Designing a minibinder against a bacterial acyl-CoA thioesterase

Our target is a bacterial acyl-CoA thioesterase, a member of the enzyme family that hydrolyses acyl-CoA into coenzyme A and a free acid.

Here is the target sequence: MHSPIYRRSYRQLVPITVRWGDMDAYGHVNNAMYSRYFETARMKFFESVNIFKYKEGERQAPAIVSATINFRQQVQYPAELEAGIRCVKVGTKSFTVEHHLFRAGTDEVVADGTTVIAWVDYAVGKAVPLPEPLKEVLGSCSR

The site lies mostly on the target's β-strands. One stretch runs from A63 to F71. Nearby, V116, A118 and V120 offer a hydrophobic surface, bordered by K89 and a polar loop, G91 to K93, in one place and by Y122 to A127 in another.

We begin with this 68-residue minibinder: SEELFSFTIQGVIISAERDDGGPEPEYRFTLRYNDEDYVLTIPADADDDEIASRVVEAAFSVYNQHNQ

The predicted pose of the binder on its target:
């Protein structure tokens, strides 16, 4: 469990403030809330690469097709967390991001995982190749 | 296995879990639309582009089946 993953290995950290209402009746952050925390970080990553600029005039958009989260520690309110997210793989029609959720200002990991994101053309109903300019940007954010 | 996460493609709610209990590790995707569930199983070592193709295709297939 104590993998040597350092918060400073991420170039971008997104602050996450845990709310009292994020806890379930057992007094810990509900596991479902971790996907929302990672969603916040993922949207900031999409903004940083300006992902919606690269739509090719159709009904194209990124969509999650696979995700894993490993829960390392329980979290209780009050807590301040930081989410690191980075692209670690670029395919033809998909890319993969890795993410870690730290207690703010520390290397203490409370959750981590990966997400596979497809480029989807909703008019055709298929995963389609990533636009080349987007592939170039994602490659520059590499591992 | 870890906790399920859900995401949506074309209004189809998809949850994924990893199953390491069988002879080969697998991802199991449950696709829910109009209170019906469909299952797609993919080897856990499948290429990400293959996962993308199969999951997106499955989501649209489920949607189209209900919206003819």
């Amino acid at each position: 469990m104590h993998s040597p993953i350092y918060r400073r290995s991420y170039r971008q950290l997104v602050p996450i403030t845990v709310r009292w209402g994020d806890m379930d009746a057992y007094g810990h952050v509900n596991n479902a809330m971790y996907s929302r925390y990672f969603e916040t970080a993922r949207m900031k990553f999409f903004e940083s690469v300006n992902i919606f600029k690269y739509k090719e005039g159709e009904r194209q958009a990124p969509a999650i097709v696979s995700a894993t989260i490993n829960f390392r520690q329980q979290v209780q309110y009050p807590a301040e967390l930081e989410a690191g997210i980075r692209c670690v793989k670029v395919g033809t029609k998909s890319f993969t991001v890795e993410h870690h959720l730290f207690r703010a200002g520390t290397d203490e990991v409370v959750a981590d995982g990966t997400t596979v994101i497809a480029w989807v053309d909703y008019a055709v109903g298929k995963a389609v190749p990533l636009p080349e300019p987007l592939k170039e940007v994602l490659g520059s954010c590499s591992r | 296995s870890e906790e399920l996460f859900s995401f949506t493609i074309q209004g189809v709610i998809i949850s994924a879990e990893r199953d390491d209990g069988g002879p080969e590790p697998e991802y199991r995707f449950t696709l829910r639309y109009n209170d019906e569930d469909y299952v797609l199983t993919i080897p856990a070592d499948a290429d990400d582009d293959e996962i993308a193709s199969r999951v997106v295709e499955a989501a649209f297939s489920v949607y189209n089946q209900h919206n003819q």

Its first two strands lie along the target's A63 to F71 stretch, while its first helix reaches from the polar loop across the hydrophobic surface. All the structures here are predictions, and the binding outcomes come from scoring their interfaces, with nothing measured. Each variant is compared with the working design, meaning the best so far, which at first is this starting sequence.

1. We start with A52→F, in the binder's helix, where the alanine rests against target A118. The variant is a far poorer predicted binder, and we keep alanine. The phenylalanine now meets target V65, S66 and V116, while binder D48 loses its hold on target T96 and V116, and binder D49 leaves target G91. The ring probably needs more room than is available and displaces the beginning of the helix.

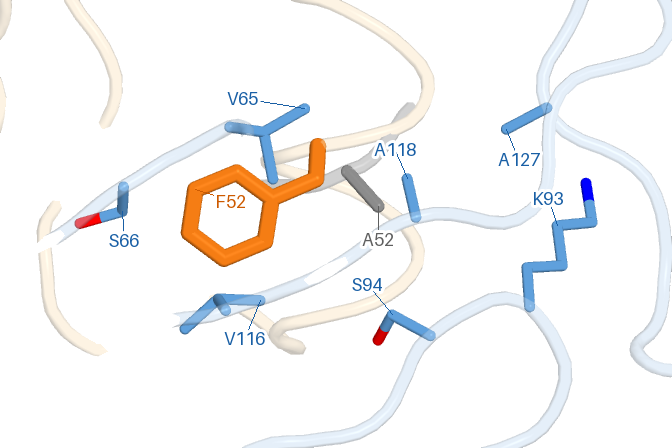
A52→F, with the old side chain in gray, the new one in orange and target residues, including V65, S66, V116 and A118, in blue. Each close-up shows one of several predicted models, with close polar atoms joined by dashes; some don't hold up in repeat predictions, and the text doesn't count them.

2. Now to the binder's first strand and E2→D, which shortens an acid that only grazes target I69 and N70. The score is essentially level, so the working design stands. The aspartate brushes target I69 and F71 just as lightly, suggesting that side-chain length matters little here.

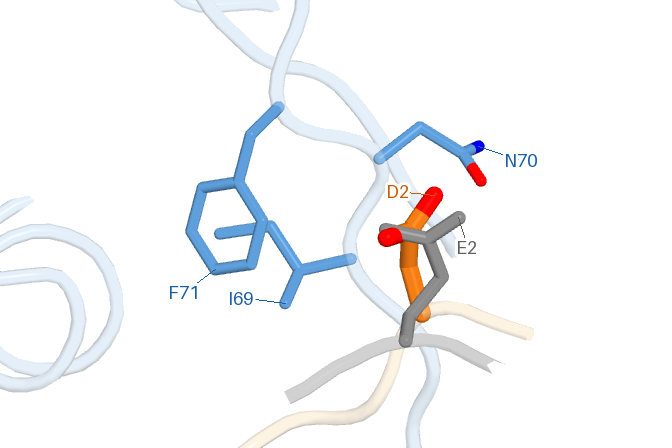
E2→D near target I69, N70 and F71.

3. In the helix, S53→Q replaces a serine that hydrogen bonds to target K93. The predicted effect is neutral, and serine stays. Glutamine makes only glancing contact with target K93 and A127. The hydrogen bond seems dispensable, perhaps because water can satisfy a flexible lysine about as well.

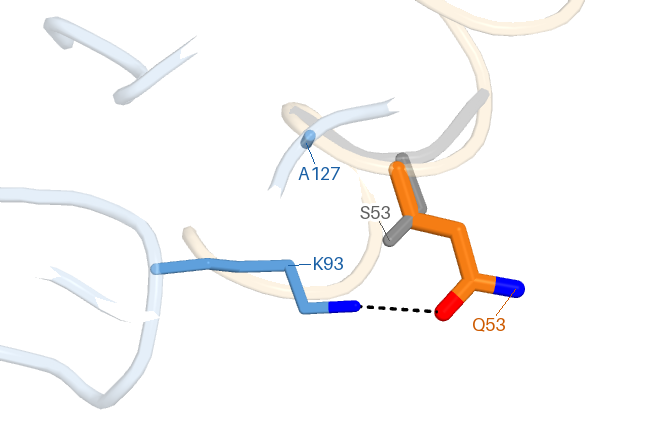
S53→Q beside target K93 and A127.

4. V55→A trims a helix residue that sits against target V65. This variant is predicted to bind more weakly, and we set it aside. Alanine still reaches target V65, but with less nonpolar surface to offer. The likely cost is looser packing, either across the interface or within the binder.

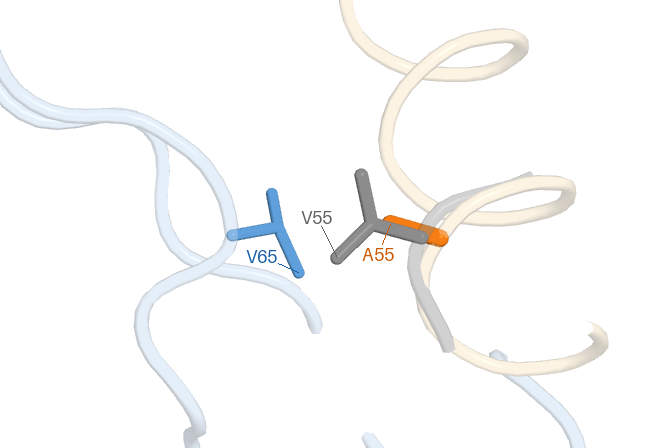
V55→A opposite target V65.

5. Next is D48→E, at the beginning of the helix. The aspartate forms a salt bridge with target K89, hydrogen bonds to T96 and touches V116. The score hardly moves, and we retain aspartate. Glutamate preserves the salt bridge and the V116 contact, but the T96 bond goes, as does the contact between binder A52 and target A118. Apparently the interface can absorb these losses.

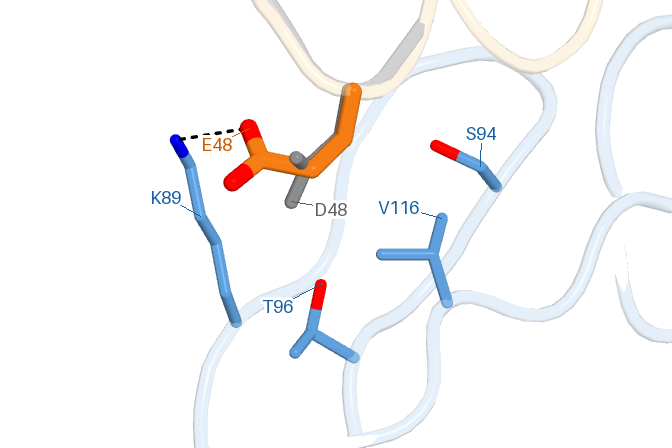
D48→E among target K89, S94, T96 and V116.

6. E2→K reverses the charge of the strand residue that skims target I69 and N70. Predicted binding is about the same, so glutamate remains. Lysine makes no persistent contact with the target. Together with the aspartate result, this suggests a peripheral position with little preference for either charge.

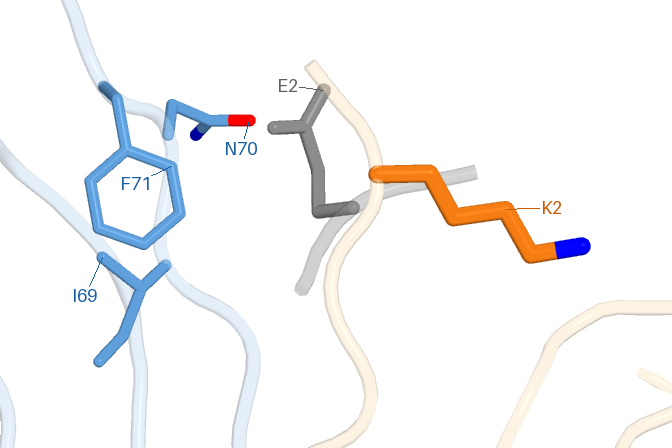
E2→K near target I69, N70 and F71.

7. In a binder loop, Q10→R changes a glutamine that leans on target Y122. The variant is neither a better nor a poorer predicted binder, and it is not adopted. Arginine leans on the same tyrosine. Both long polar side chains can lie against an aromatic ring, and the added charge seems to bring nothing extra.

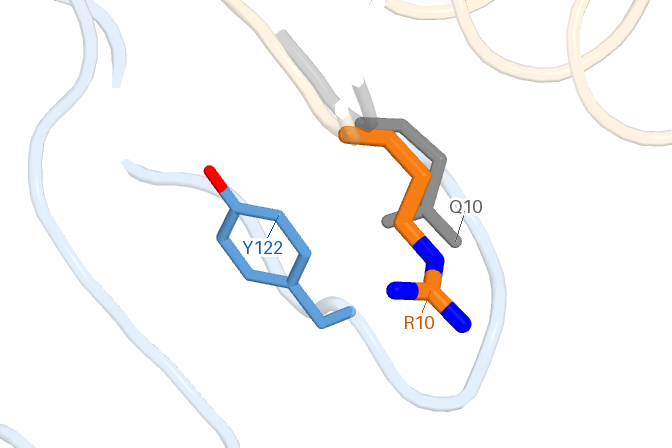
Q10→R next to target Y122.

8. With D48→P, we return to the aspartate that engages target K89, T96 and V116. By the score the two designs are comparable, and the working design is unchanged. Proline simply rests against target K89, without a salt bridge or hydrogen bond, and binder Q10 slips away from target Y122. Proline often fits well at the start of a helix, which may explain the tolerance. Even the salt bridge appears optional.

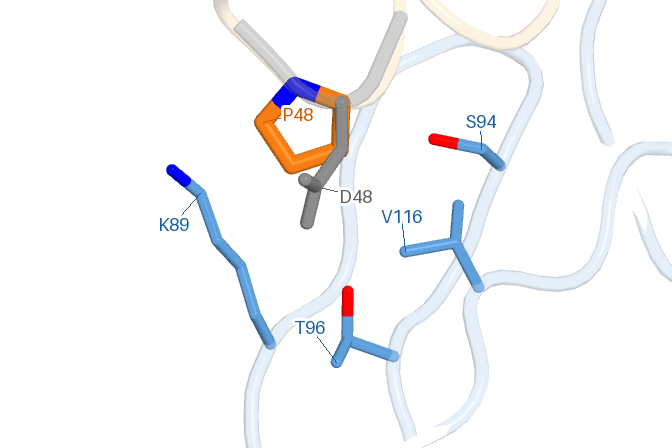
D48→P with target K89, S94, T96 and V116.

9. A52→L puts a branched aliphatic side chain in place of the alanine touching target A118. The predicted effect is strongly negative, and the substitution is dropped. The variant has no reliably predicted binding arrangement, so we cannot read its contacts. Since leucine and phenylalanine both fare so poorly despite the hydrophobic surroundings, size is the likely problem.

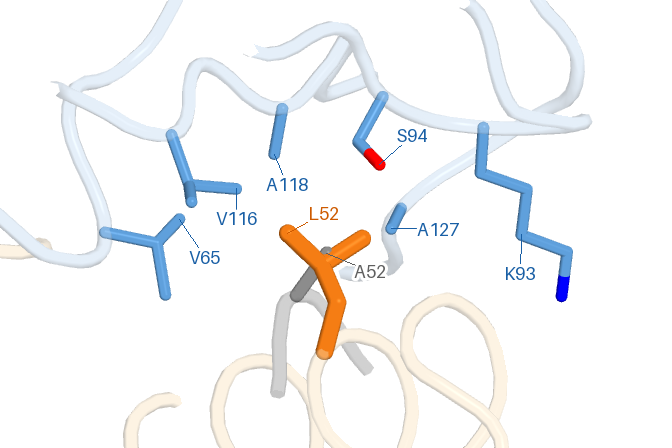
A52→L amid target V65, V116, A118 and their neighbours.

10. D48→T offers a small, neutral hydroxyl side chain in place of the acid that contacts target K89, T96 and V116. There is no appreciable change in predicted binding, and we stay with aspartate. Threonine hydrogen bonds to target K89 and touches V116, while binder A52 loses contact with target A118. Neighbouring binder D47 picks up a salt bridge to K89, which may compensate, although proline is tolerated without that help.

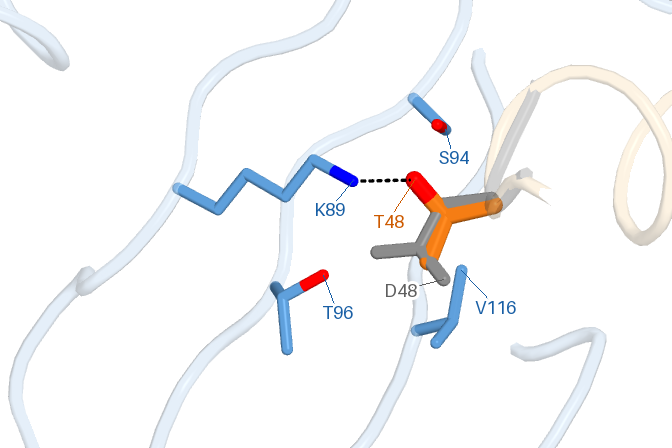
D48→T facing target K89, S94, T96 and V116.

11. One step along the helix is D49→K. This aspartate nestles against target G91, T92 and K93, hydrogen bonding to the backbone of T92, K93 and S94 and to the side chains of T92 and S94. The variant is far inferior by the score, so aspartate is kept. The prediction cannot place this binder with confidence. A carboxylate is well suited to accepting bonds from backbone amides and hydroxyls. Lysine cannot take that role, and it would bring positive charge close to target K89 and K93.

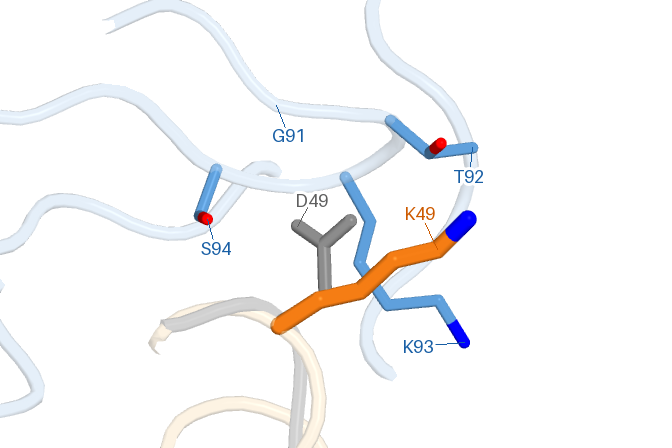
D49→K at target G91, T92, K93 and S94, with the variant laid onto the earlier design's pose.

12. F5→E changes the loop residue just after the binder's first strand, where phenylalanine lies against target A67, T68 and I69. The variant is predicted to bind more tightly and becomes the working design. Glutamate hydrogen bonds to target S35 and still touches A67 and I69, and its backbone now bonds to the backbone of A67. Elsewhere, binder E2 gains contact with target N70, binder L4 with target T68 and binder I51 with target V65, while binder I9 leaves target A63. Exchanging the ring for a flexible polar side chain plausibly lets this segment pair more closely with the target strand.

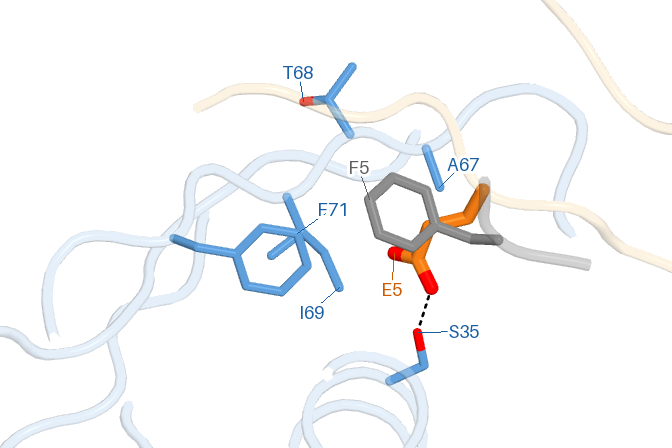
F5→E with target S35, A67, T68, I69 and F71.

13. Next door, L4→F replaces the strand leucine that now touches target T68. The variant is superior by the score, so we carry it forward, together with E5, as the working design. Phenylalanine contacts the same threonine, and binder I51 loses its contact with target V65. The contacts do not explain the gain, though a flat ring may cover T68 better or favor the strand conformation.

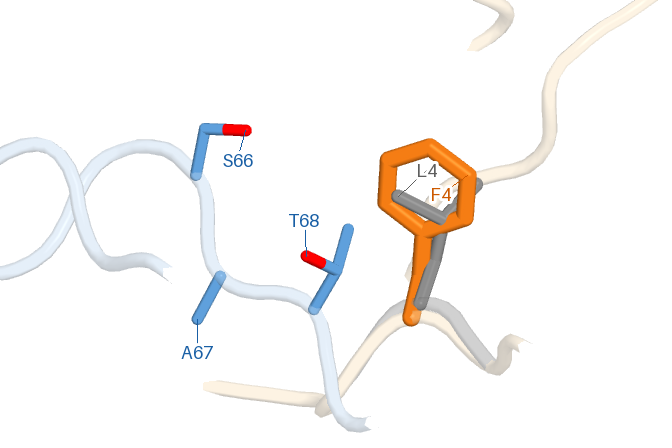
L4→F beside target S66, A67 and T68.

14. At the binder's N-terminus, S1→G alters a residue whose backbone hydrogen bonds to the backbone of target F71. The result is effectively a tie, and serine stays. Glycine only brushes target I69, N70 and F71, while binder E2 gains a hydrogen bond to target T68. The end of the strand seems able to loosen and rearrange at little cost.

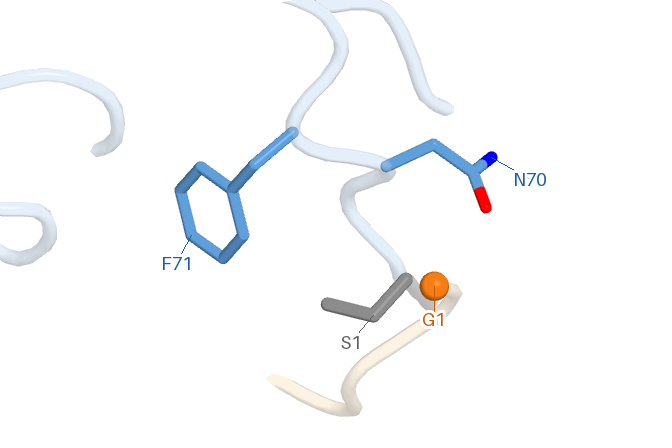
S1→G near target N70 and F71.

15. I51→L swaps isomers at a helix position that has only faint contact with target V65 and S66. The predicted effect is negligible, and we keep isoleucine. Leucine is just as loosely associated with those residues, so the branching of this side chain probably matters little to the interface.

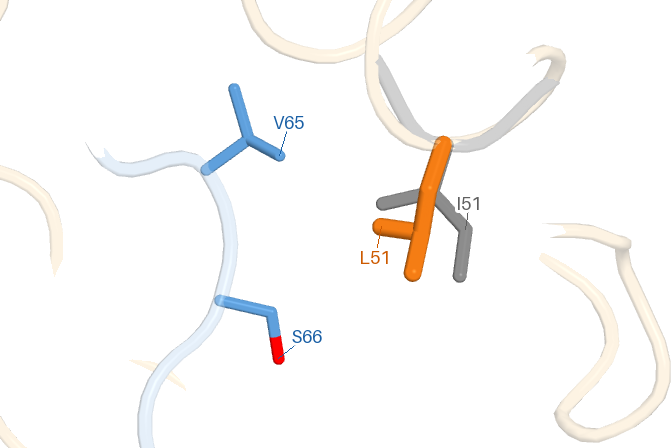
I51→L near target V65 and S66.

16. D49→L places a nonpolar side chain of similar size where aspartate hydrogen bonds to target T92, K93 and S94. This is a much poorer predicted binder, and it goes no further. Leucine touches target K89, G91 and S94 but makes none of those bonds. The interface also shifts: binder F7 trades target V65 and S66 for A67, binder A52 leaves target A118, and binder I9 and Q10 regain target A63 and Y122, respectively. Because a neutral replacement is costly too, the missing hydrogen bonds explain both results at this position better than charge repulsion alone.

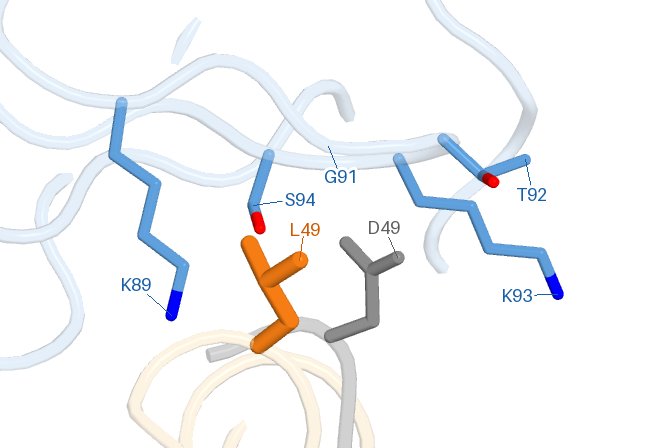
D49→L against target K89, G91, T92, K93 and S94.

17. Further along the helix, V56→Y enlarges a residue seated against target V120, K126 and A127. The predicted effect is negative, so valine remains. Tyrosine reaches target A63, V120, G125 and K126. Binder E57 gains contact with target K126, but binder F60 moves from target V120 and Y122 toward V124, and binder S1 loses its backbone bond to target F71. The larger ring probably crowds F60 out of its place, and the new contacts do not make up for it.

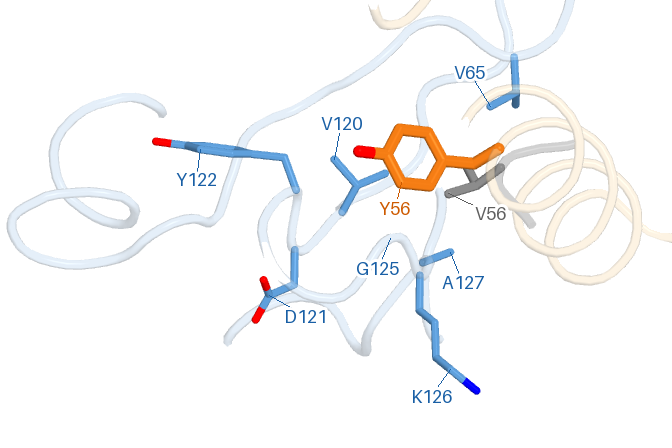
V56→Y among target V120, Y122, G125, K126 and A127.

18. In the binder's second strand, F7→Y adds a hydroxyl to the ring lying over target I64, V65 and S66. The variant scores about as well as the working design, which we retain. Tyrosine keeps those contacts and adds a hydrogen bond to the backbone of target V65. That bond may only repay the cost of taking the hydroxyl out of water.

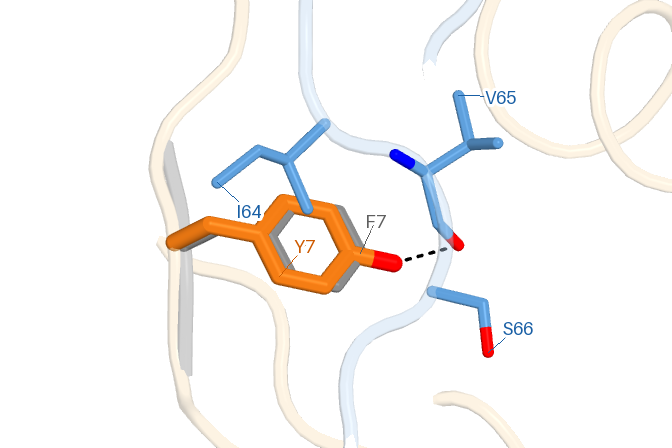
F7→Y over target I64, V65 and S66.

The best design overall therefore carries L4→F/F5→E. It is a better predicted binder than the starting design, and its interface is modelled with confidence.

Here is its sequence: SEEFESFTIQGVIISAERDDGGPEPEYRFTLRYNDEDYVLTIPADADDDEIASRVVEAAFSVYNQHNQ

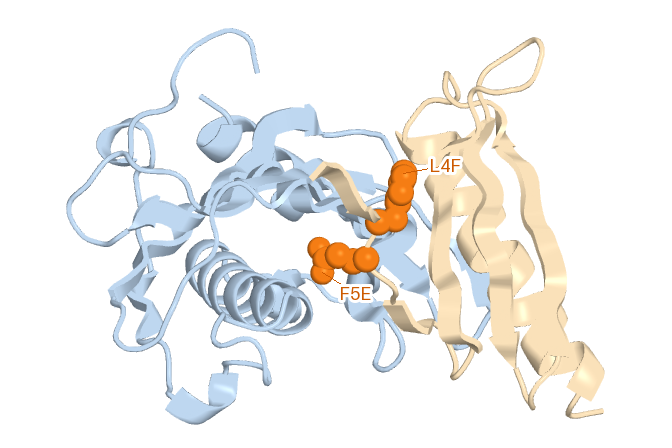
The final complex, with the target in pale blue, the binder in pale orange and the side chains that differ from the start as orange spheres.

So what does this target want? The predictions favor a binder segment that pairs with the target's strand, here through backbone bonds from binder S1, E3 and E5 to target F71, I69 and A67. Along it, they prefer glutamate to phenylalanine at binder position 5, within reach of target S35, and phenylalanine to leucine at position 4, over target T68. Either phenylalanine or tyrosine serves at position 7.

On the binder's helix, they favor aspartate at 49 to accept hydrogen bonds from target T92 to S94, a small alanine at 52, and compact hydrophobic valines at 55 and 56. Binder F60 covers target V120, Y122 and G125, although no substitution tests it. Binder positions 1, 2, 10, 48, 51 and 53 tolerate the changes tried, even where a hydrogen bond or salt bridge is lost. What the predictions warn against is bulk at 52, a large ring at 56, trimming 55 to alanine, and giving up the aspartate at 49.